The binder covers a helical patch on the kinesin light chain of Branchiostoma lanceolatum, where aromatic and aliphatic side chains lie among charged ones. It is a minibinder of 63 residues. Nothing here rests on binding measurements: the structures and the effects of mutations are all predictions.

Target sequence: MNRSIYGKDTAHPDVAASLNNLGNAWSSLGDHRKAVSYYEQSLQMGRNIYGKDTAHPDVAASLNNLGSAWNGVGDHRKAVSYYEQSLQMGRSIYGENTAHPQIARSLNNLCAARRDIGDWRKAISYYDLKKQMEQMIRTSDE

Starting binder: SISPEVEDLLKELFAKEDIYQAMKDSGESSDEDDIEELEEEIDEIYDKAKKLQEEEAREAENQ

Predicted complex (target, then binder):
Amino acid sequence: MNRSIYGKDTAHPDVAASLNNLGNAWSSLGDHRKAVSYYEQSLQMGRNIYGKDTAHPDVAASLNNLGSAWNGVGDHRKAVSYYEQSLQMGRSIYGENTAHPQIARSLNNLCAARRDIGDWRKAISYYDLKKQMEQMIRTSDE
Amino acid sequence: SISPEVEDLLKELFAKEDIYQAMKDSGESSDEDDIEELEEEIDEIYDKAKKLQEEEAREAENQ
């Protein structure tokens, strides 16, 4: 069914997930440029499925993965751009002050990417937000 | 931009955070007392950096 209906020109979440998994595999092999290519295809497909301006967890995940791939290539500024898009989308989906693993991952990645650029003011700002989220989780558990 | 003094504290902070994460990721390879000591060092550096950052921001506004 999927292959006959969801050929190479048809957008579908299952195909977007497969493209993301291919990106993950190439990233694990250290070929970050191939990972970028597959994550870009997954991101574009997600935007086609859900709407260019519509926030969705799968799109936010693709943005974060694309940021990680560009960071692996060594383009830390592109990495930051994609991580920030993912963070903003995650906050739109889950709430601005809500602790969520996807938000925490984006904050960690932004902190690291800002360190790599030498932008210490923004790096510490993302670190502060992460510390606040960790405190919220600890207080919630008790 | 930040002052060189704050930048040096942040470099030290993040270097220790990287070590701390490596210890946590390795599981049982590190002594719990060493992990707790590192956590205390991280907190001390963070507090020092934030206080200095705030003091420098206050001084800049007053000039």

Residues numbered above 100 belong to the target, and the others named here to the binder. At the start, I2 in the binder's opening loop and E7, L10 and K11 on its first helix gather around the target's W120. F14 lies among C111, R115, W120, A123 and Y127, while L13 and E17 meet Y127 and D18 pairs with R115. On the second helix, Y46 rests against I124 and Y127 and hydrogen-bonds to D128, with salt bridges from D43 to K131 and from K50 to D128.

Each round mutates the working design, meaning the best so far, and is judged against it.

Q: Is binding lost with Q53→R?

A: No, it is predicted to improve. Q53, on the second helix, only grazes R121 and I124. Arginine lies against I124 and forms a salt bridge with D128, which loses its pairing with K50. The long, positive side chain probably helps by serving both a hydrophobic and an acidic neighbour. R53 joins the working design.

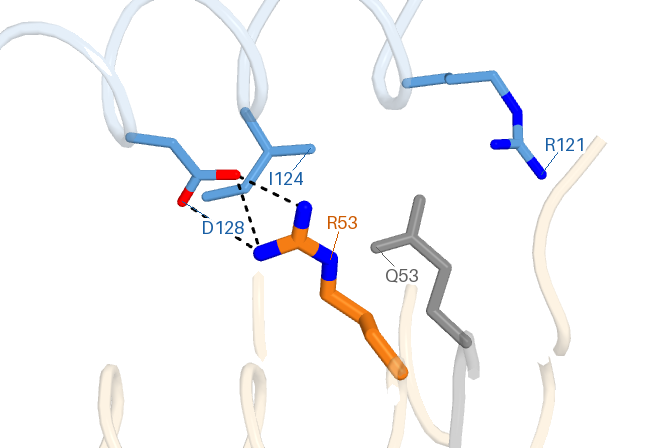
Q53→R beside R121, I124 and D128, with the old side chain in gray, the new one in orange and target residues in blue. Only one of the repeated predictions is pictured each time, with dashes for its possible hydrogen bonds; only those that persist from model to model count as bonds in the text.

Q: Is the L10→Y/L13→W/R53→Y variant worse at binding the target than the working design?

A: Yes, it is predicted to be far worse. The new rings on the first helix still reach the target, Y10 at W120 and I124, and W13 at I124 and Y127. However, F14 loses touch with I124 and Y127, E17 loses its hydrogen bond, and Y53 gives up I124 and D128 to skim R121. Crowding and the missing salt bridge may both contribute.

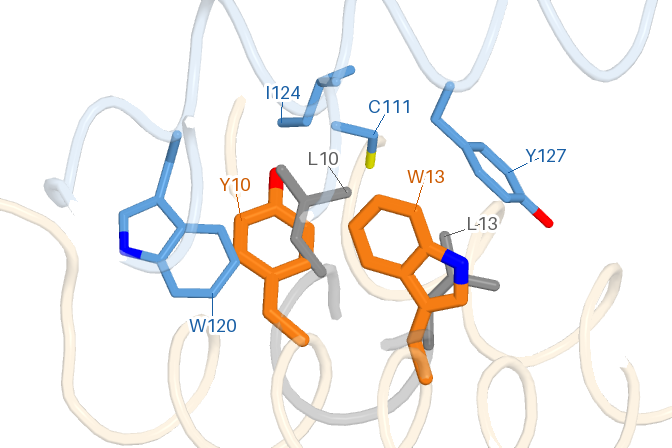
L13→W and L10→Y with the target's C111, W120, I124 and Y127.

Q: Does I2→L/E7→L/Y46→K improve binding to the target?

A: No, it makes modelled binding much worse. L2 touches I124 and makes a backbone hydrogen bond with R121, and L7 stays on W120. K46 replaces tyrosine's packing and its bond to D128 with a positive charge near K131. Contacts from L10 to W120 and F14 to A123 also go, as does E17's hydrogen bond. Lysine is a plausible culprit, though this round does not isolate it.

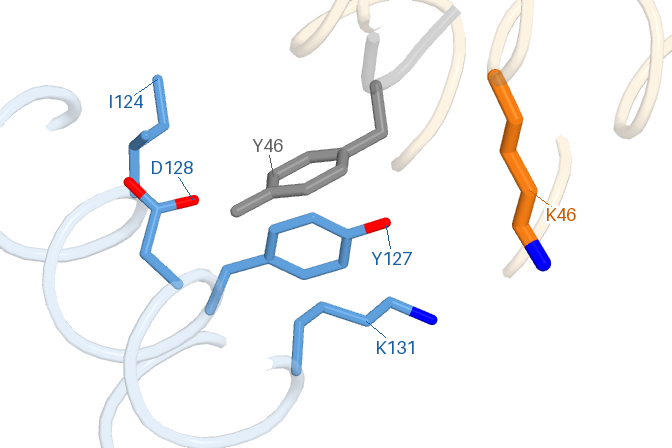
Y46→K with the target's I124, Y127, D128 and K131.

Q: If the working design acquires Y46→N/R53→V, which way does binding move?

A: Steeply downward, the prediction says. N46 keeps a hydrogen bond to D128 but none of the ring's packing, and V53 has no lasting hold on the target. K50 pairs with D128 again, but D43 parts from K131, and K24 comes near the like-charged R138. The shorter side chains seem to leave the second helix poorly anchored.

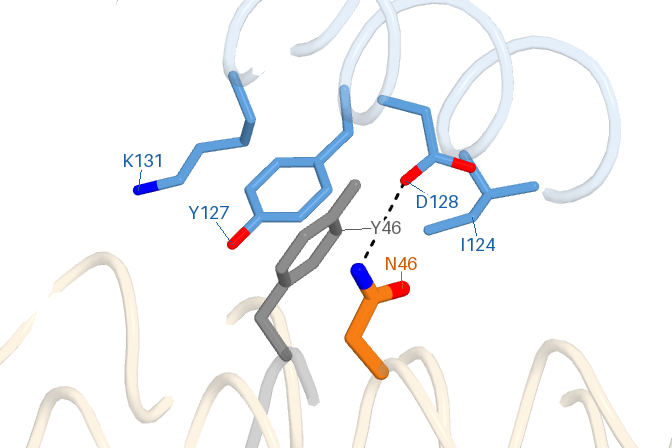
Y46→N with the target's I124, Y127, D128 and K131.

Q: Does S1→N/L10→G/F14→H damage binding to the target?

A: It does; computed binding suffers badly. Beforehand, S1 has a backbone hydrogen bond with R121, L10 covers W120 and I124, and F14 fills the middle of the patch. The variant cannot be placed reliably, so its contacts are unknown. Glycine removes a side chain and histidine is more polar than phenylalanine, which suggests a weakened hydrophobic centre.

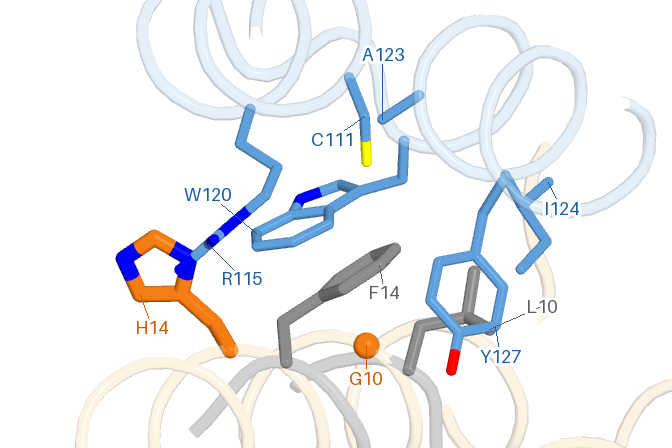
F14→H and L10→G, laid onto the earlier design's pose, with C111, R115, W120, A123, I124 and Y127.

Q: Is binding lost with R53→K?

A: Yes, predicted binding declines sharply. Lysine keeps the charge, yet it only brushes I124 and forms no salt bridge with D128. Charge alone appears insufficient here: arginine's longer reach and flat guanidinium group may be what let it make both contacts.

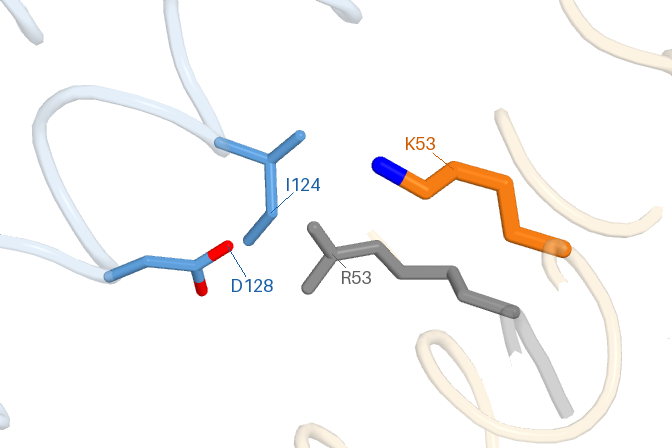
R53→K with the target's I124 and D128.

Q: Is the E7→M/L10→G/K11→M variant a poorer binder than the working design?

A: Yes, it is expected to be much poorer. All three original residues touch W120, and L10 also meets I124. No dependable arrangement emerges for the variant. Glycine could cost both packing and helix stability, but as in its earlier appearance, its effect cannot be separated from the accompanying mutations.

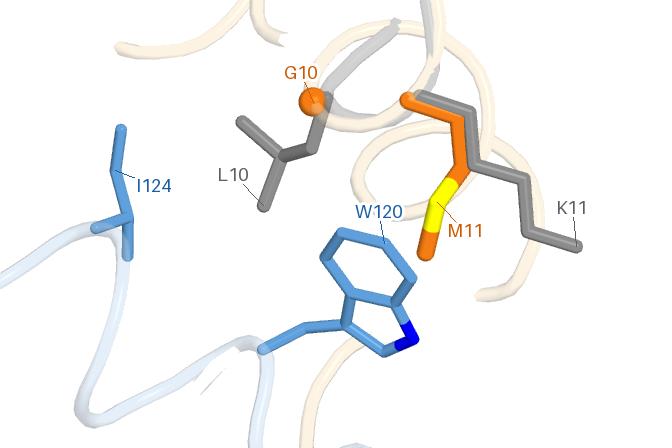
K11→M and L10→G, laid onto the earlier design's pose, with W120 and I124.

Q: Does F14→Y improve binding to the target?

A: No, it makes predicted binding worse. Tyrosine keeps most of phenylalanine's neighbours and adds a hydrogen bond to the backbone of A123, but it no longer touches I124. The new bond may not repay the cost of taking a hydroxyl out of water and fitting it into a snug site.

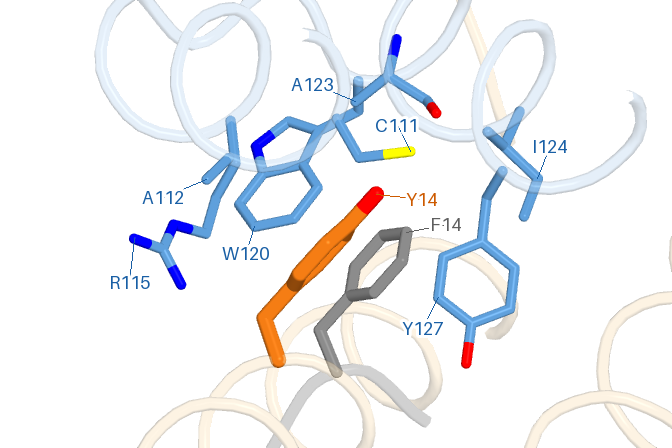
F14→Y among the target's C111, A112, R115, W120, A123, I124 and Y127.

Q: Suppose the working design takes on Y46→F. Where does binding go?

A: A long way down, according to the prediction. Phenylalanine stays against Y127 and K131, but loses the hydrogen bond to D128 and the packing with I124 and D128. F14 also comes away from I124. Only a hydroxyl is removed, so that group probably both binds D128 and holds the ring in position.

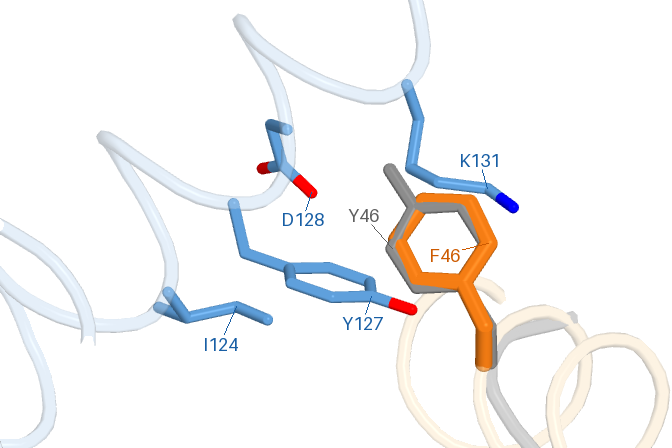
Y46→F with the target's I124, Y127, D128 and K131.

Q: Does L13→Y harm binding to the target?

A: It does; modelled binding suffers greatly. Tyrosine lies against Y127, as leucine does, and adds a hydrogen bond to it. Meanwhile E17 loses both its bond and its packing with Y127, and F14 loses A123. The larger residue seems to gain its contact at its neighbours' expense.

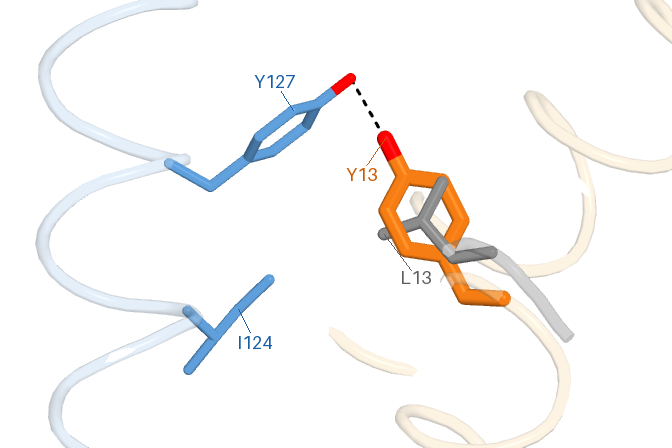
L13→Y with the target's I124 and Y127.

Q: Is binding lost with E7→I/S29→N?

A: No, a gain is predicted. Position 7 touches W120 before and after, while position 29, in a loop, has no sustained target contact either way. A hydrocarbon side chain plausibly suits the tryptophan ring better than a charged one, although the loop mutation may contribute too. Both enter the working design.

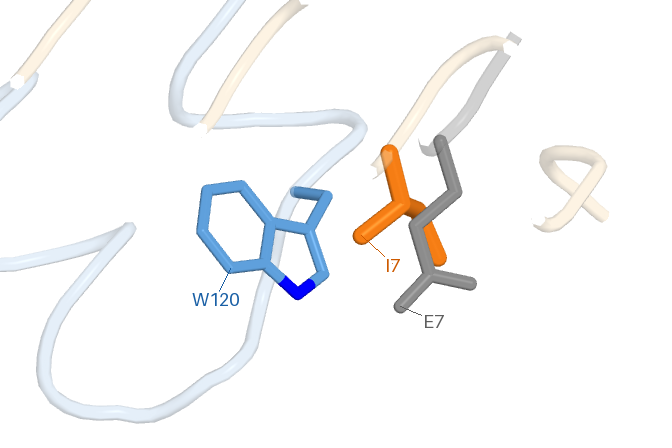
E7→I beside the target's W120.

Q: Is the E17→N variant worse at binding than the working design?

A: No, the two are predicted to be about equivalent. E17, on the first helix, rests against Y127, hydrogen-bonds to it and forms a salt bridge with K130. Asparagine instead hydrogen-bonds to N108 and K130. This looks like an even trade of polar contacts, and the working design stays unchanged.

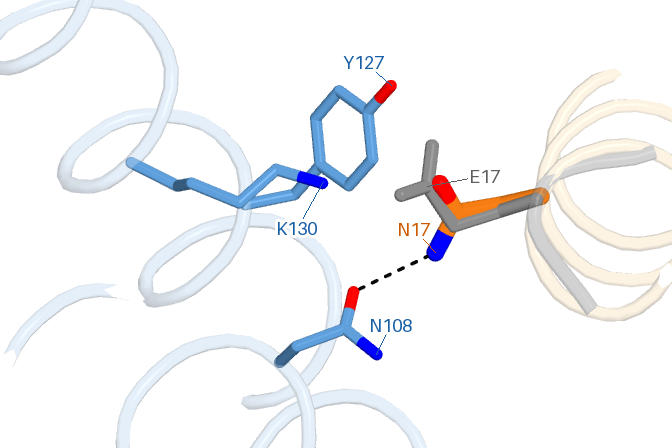
E17→N with the target's N108, Y127 and K130.

Q: Does E36→A improve binding to the target?

A: No, its computed effect is roughly neutral. Position 36 is on the second helix, and neither glutamate nor alanine engages the target steadily there, so there is presumably little to gain or lose. The mutation is not kept.

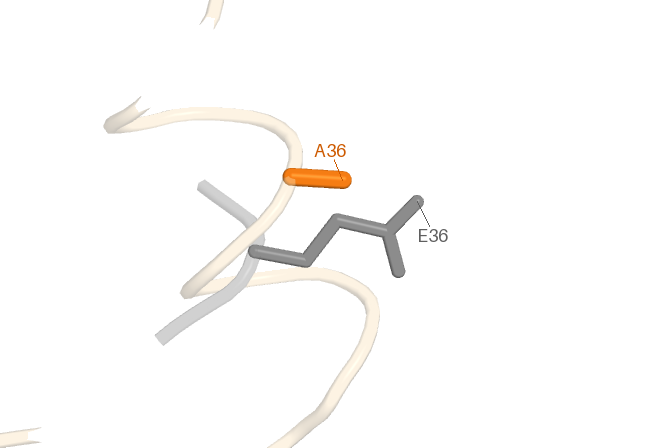
E36→A, with no target residue near enough to be drawn.

Q: If I7→W/L10→W/Y46→R is added to the working design, which direction does binding take?

A: It is expected to fall steeply. In the working design, I7 and L10 sit on W120, L10 also meets I124, and Y46 touches Y127 and K131 while bonding to D128. The variant's position on the target is uncertain. The tryptophans may be too bulky, and arginine would bring positive charge toward K131.

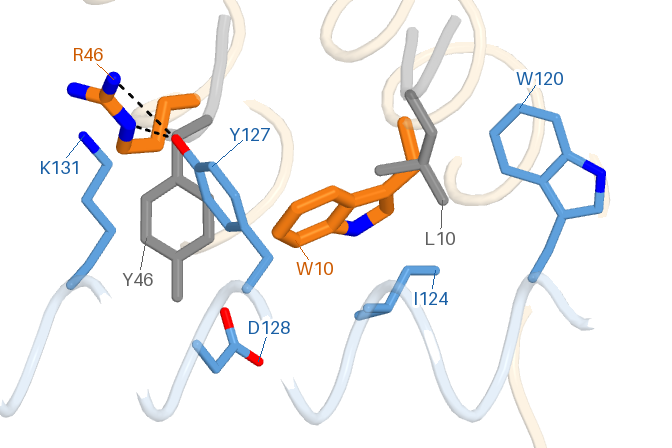
Y46→R and L10→W with the target's W120, I124, Y127, D128 and K131.

Q: Is F14→Y/Y46→I damaging to binding?

A: It is; predicted binding suffers severely, and no trustworthy pose is found. Both original rings pack broadly on the target, F14 between C111 and Y127, and Y46 against Y127 and K131. F14→Y is already unfavorable alone, and isoleucine cannot supply Y46's hydrogen bond to D128, which probably adds to the loss.

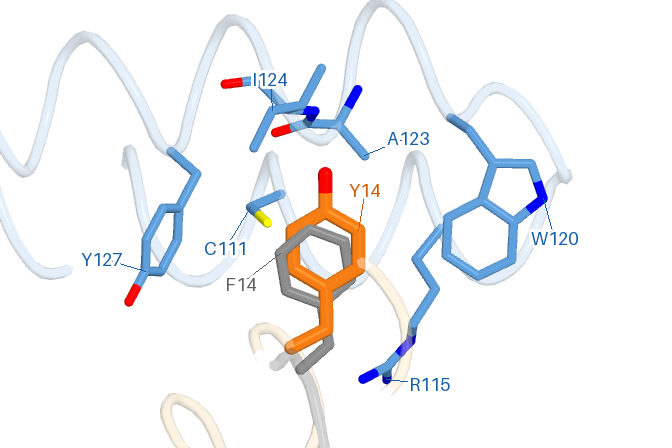
F14→Y, laid onto the earlier design's pose, with C111, R115, W120, A123, I124 and Y127.

Q: Is binding lost with I2→F/E17→N/I42→T?

A: No, it is predicted to strengthen. F2 keeps the loop's contacts with W120 and R121 and extends to I124. N17 trades glutamate's bond to Y127 and its salt bridge for hydrogen bonds to N108 and K130, this time staying against Y127. Position 42, on the second helix, only grazes Y127 either way. Since E17→N alone is neutral, the wider reach of F2 is an attractive explanation, but an unproven one. All three mutations are carried forward.

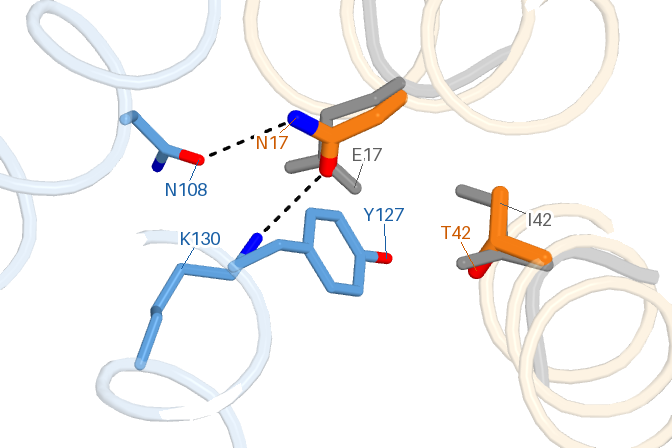
E17→N and I42→T with the target's N108, Y127 and K130.

Q: Does the F2→Q/L10→W/L13→W variant bind less well than the working design?

A: Yes, far less well in the prediction. F2, L10 and L13 together cover W120, R121, I124 and Y127, and the variant is too uncertainly placed to show what replaces those contacts. Glutamine removes an aromatic surface, while the tryptophans may overfill the space between the first helix and the target.

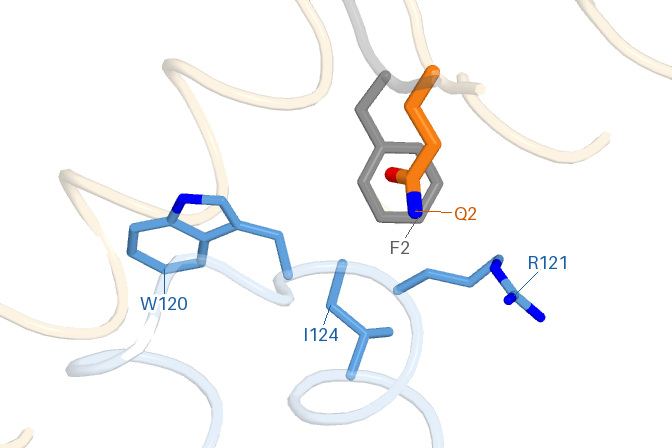
F2→Q with the target's W120, R121 and I124.

Q: Does L13→R improve binding to the target?

A: No, it makes computed binding far worse. Leucine lies against Y127, whereas the arginine variant has no reliable pose. A long, positive side chain is probably a poor substitute at a hydrophobic contact near the target's K130 and K131.

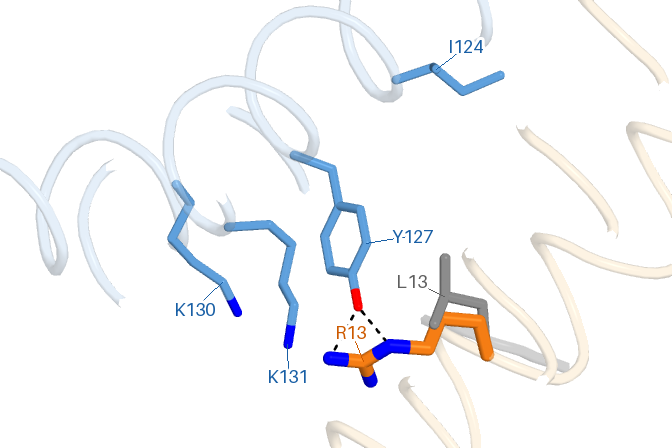
L13→R with the target's I124, Y127, K130 and K131.

Q: If the working design acquires L13→F, which way does binding move?

A: Downward, the model suggests. Phenylalanine still touches Y127, and E39 gains a salt bridge with K131, but F14 loses A123, I124 and Y127. As with tyrosine, a ring at position 13 appears to unseat the phenylalanine next door. Leucine stays.

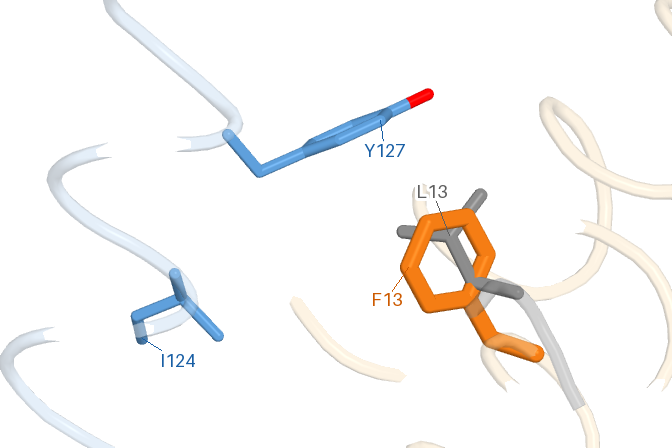
L13→F with the target's I124 and Y127.

The best design overall carries I2→F/E7→I/E17→N/S29→N/I42→T/Q53→R. It is predicted to bind far better than the starting binder, and its interface is modelled with confidence.

Final binder: SFSPEVIDLLKELFAKNDIYQAMKDSGENSDEDDIEELEEETDEIYDKAKKLREEEAREAENQ

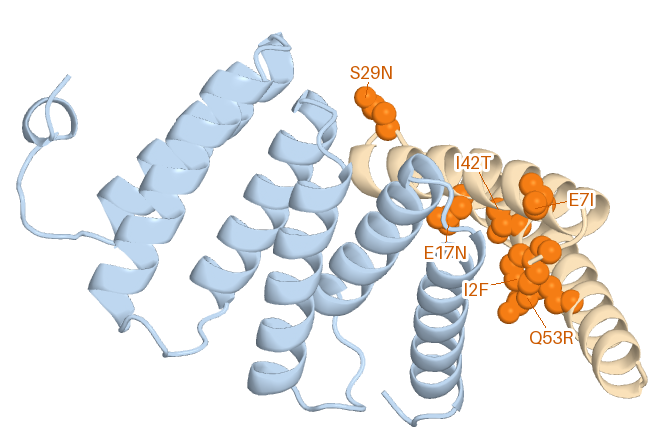
The whole final complex, with the target in pale blue, the binder in pale orange and side chains that differ from the start as orange spheres.

The predictions favor a closely fitted hydrophobic face over the target's W120, A123, I124 and Y127. Phenylalanine at binder position 14 forms its centre, flanked by leucines at 10 and 13. Phenylalanine at 2 and isoleucine at 7 join K11 around W120, though each of those two mutations is supported only in combination with others.

On the second helix, they favor tyrosine at 46 and arginine at 53, each combining packing with a polar bond to D128. Around the rim, the final model pairs acidic binder residues with basic target ones, D18 with R115, E39 with R138 and D43 with K131, although no round mutates them. Position 17 accepts glutamate or asparagine.

They argue against larger or charged residues at 13, and against even conservative swaps at 14, 46 and 53. Glycine or a large ring at 10 and a positive charge at 46 also look best avoided, on the weaker evidence of combined mutations. An added hydrogen bond or salt bridge is not expected to help if it disturbs the packing of F14.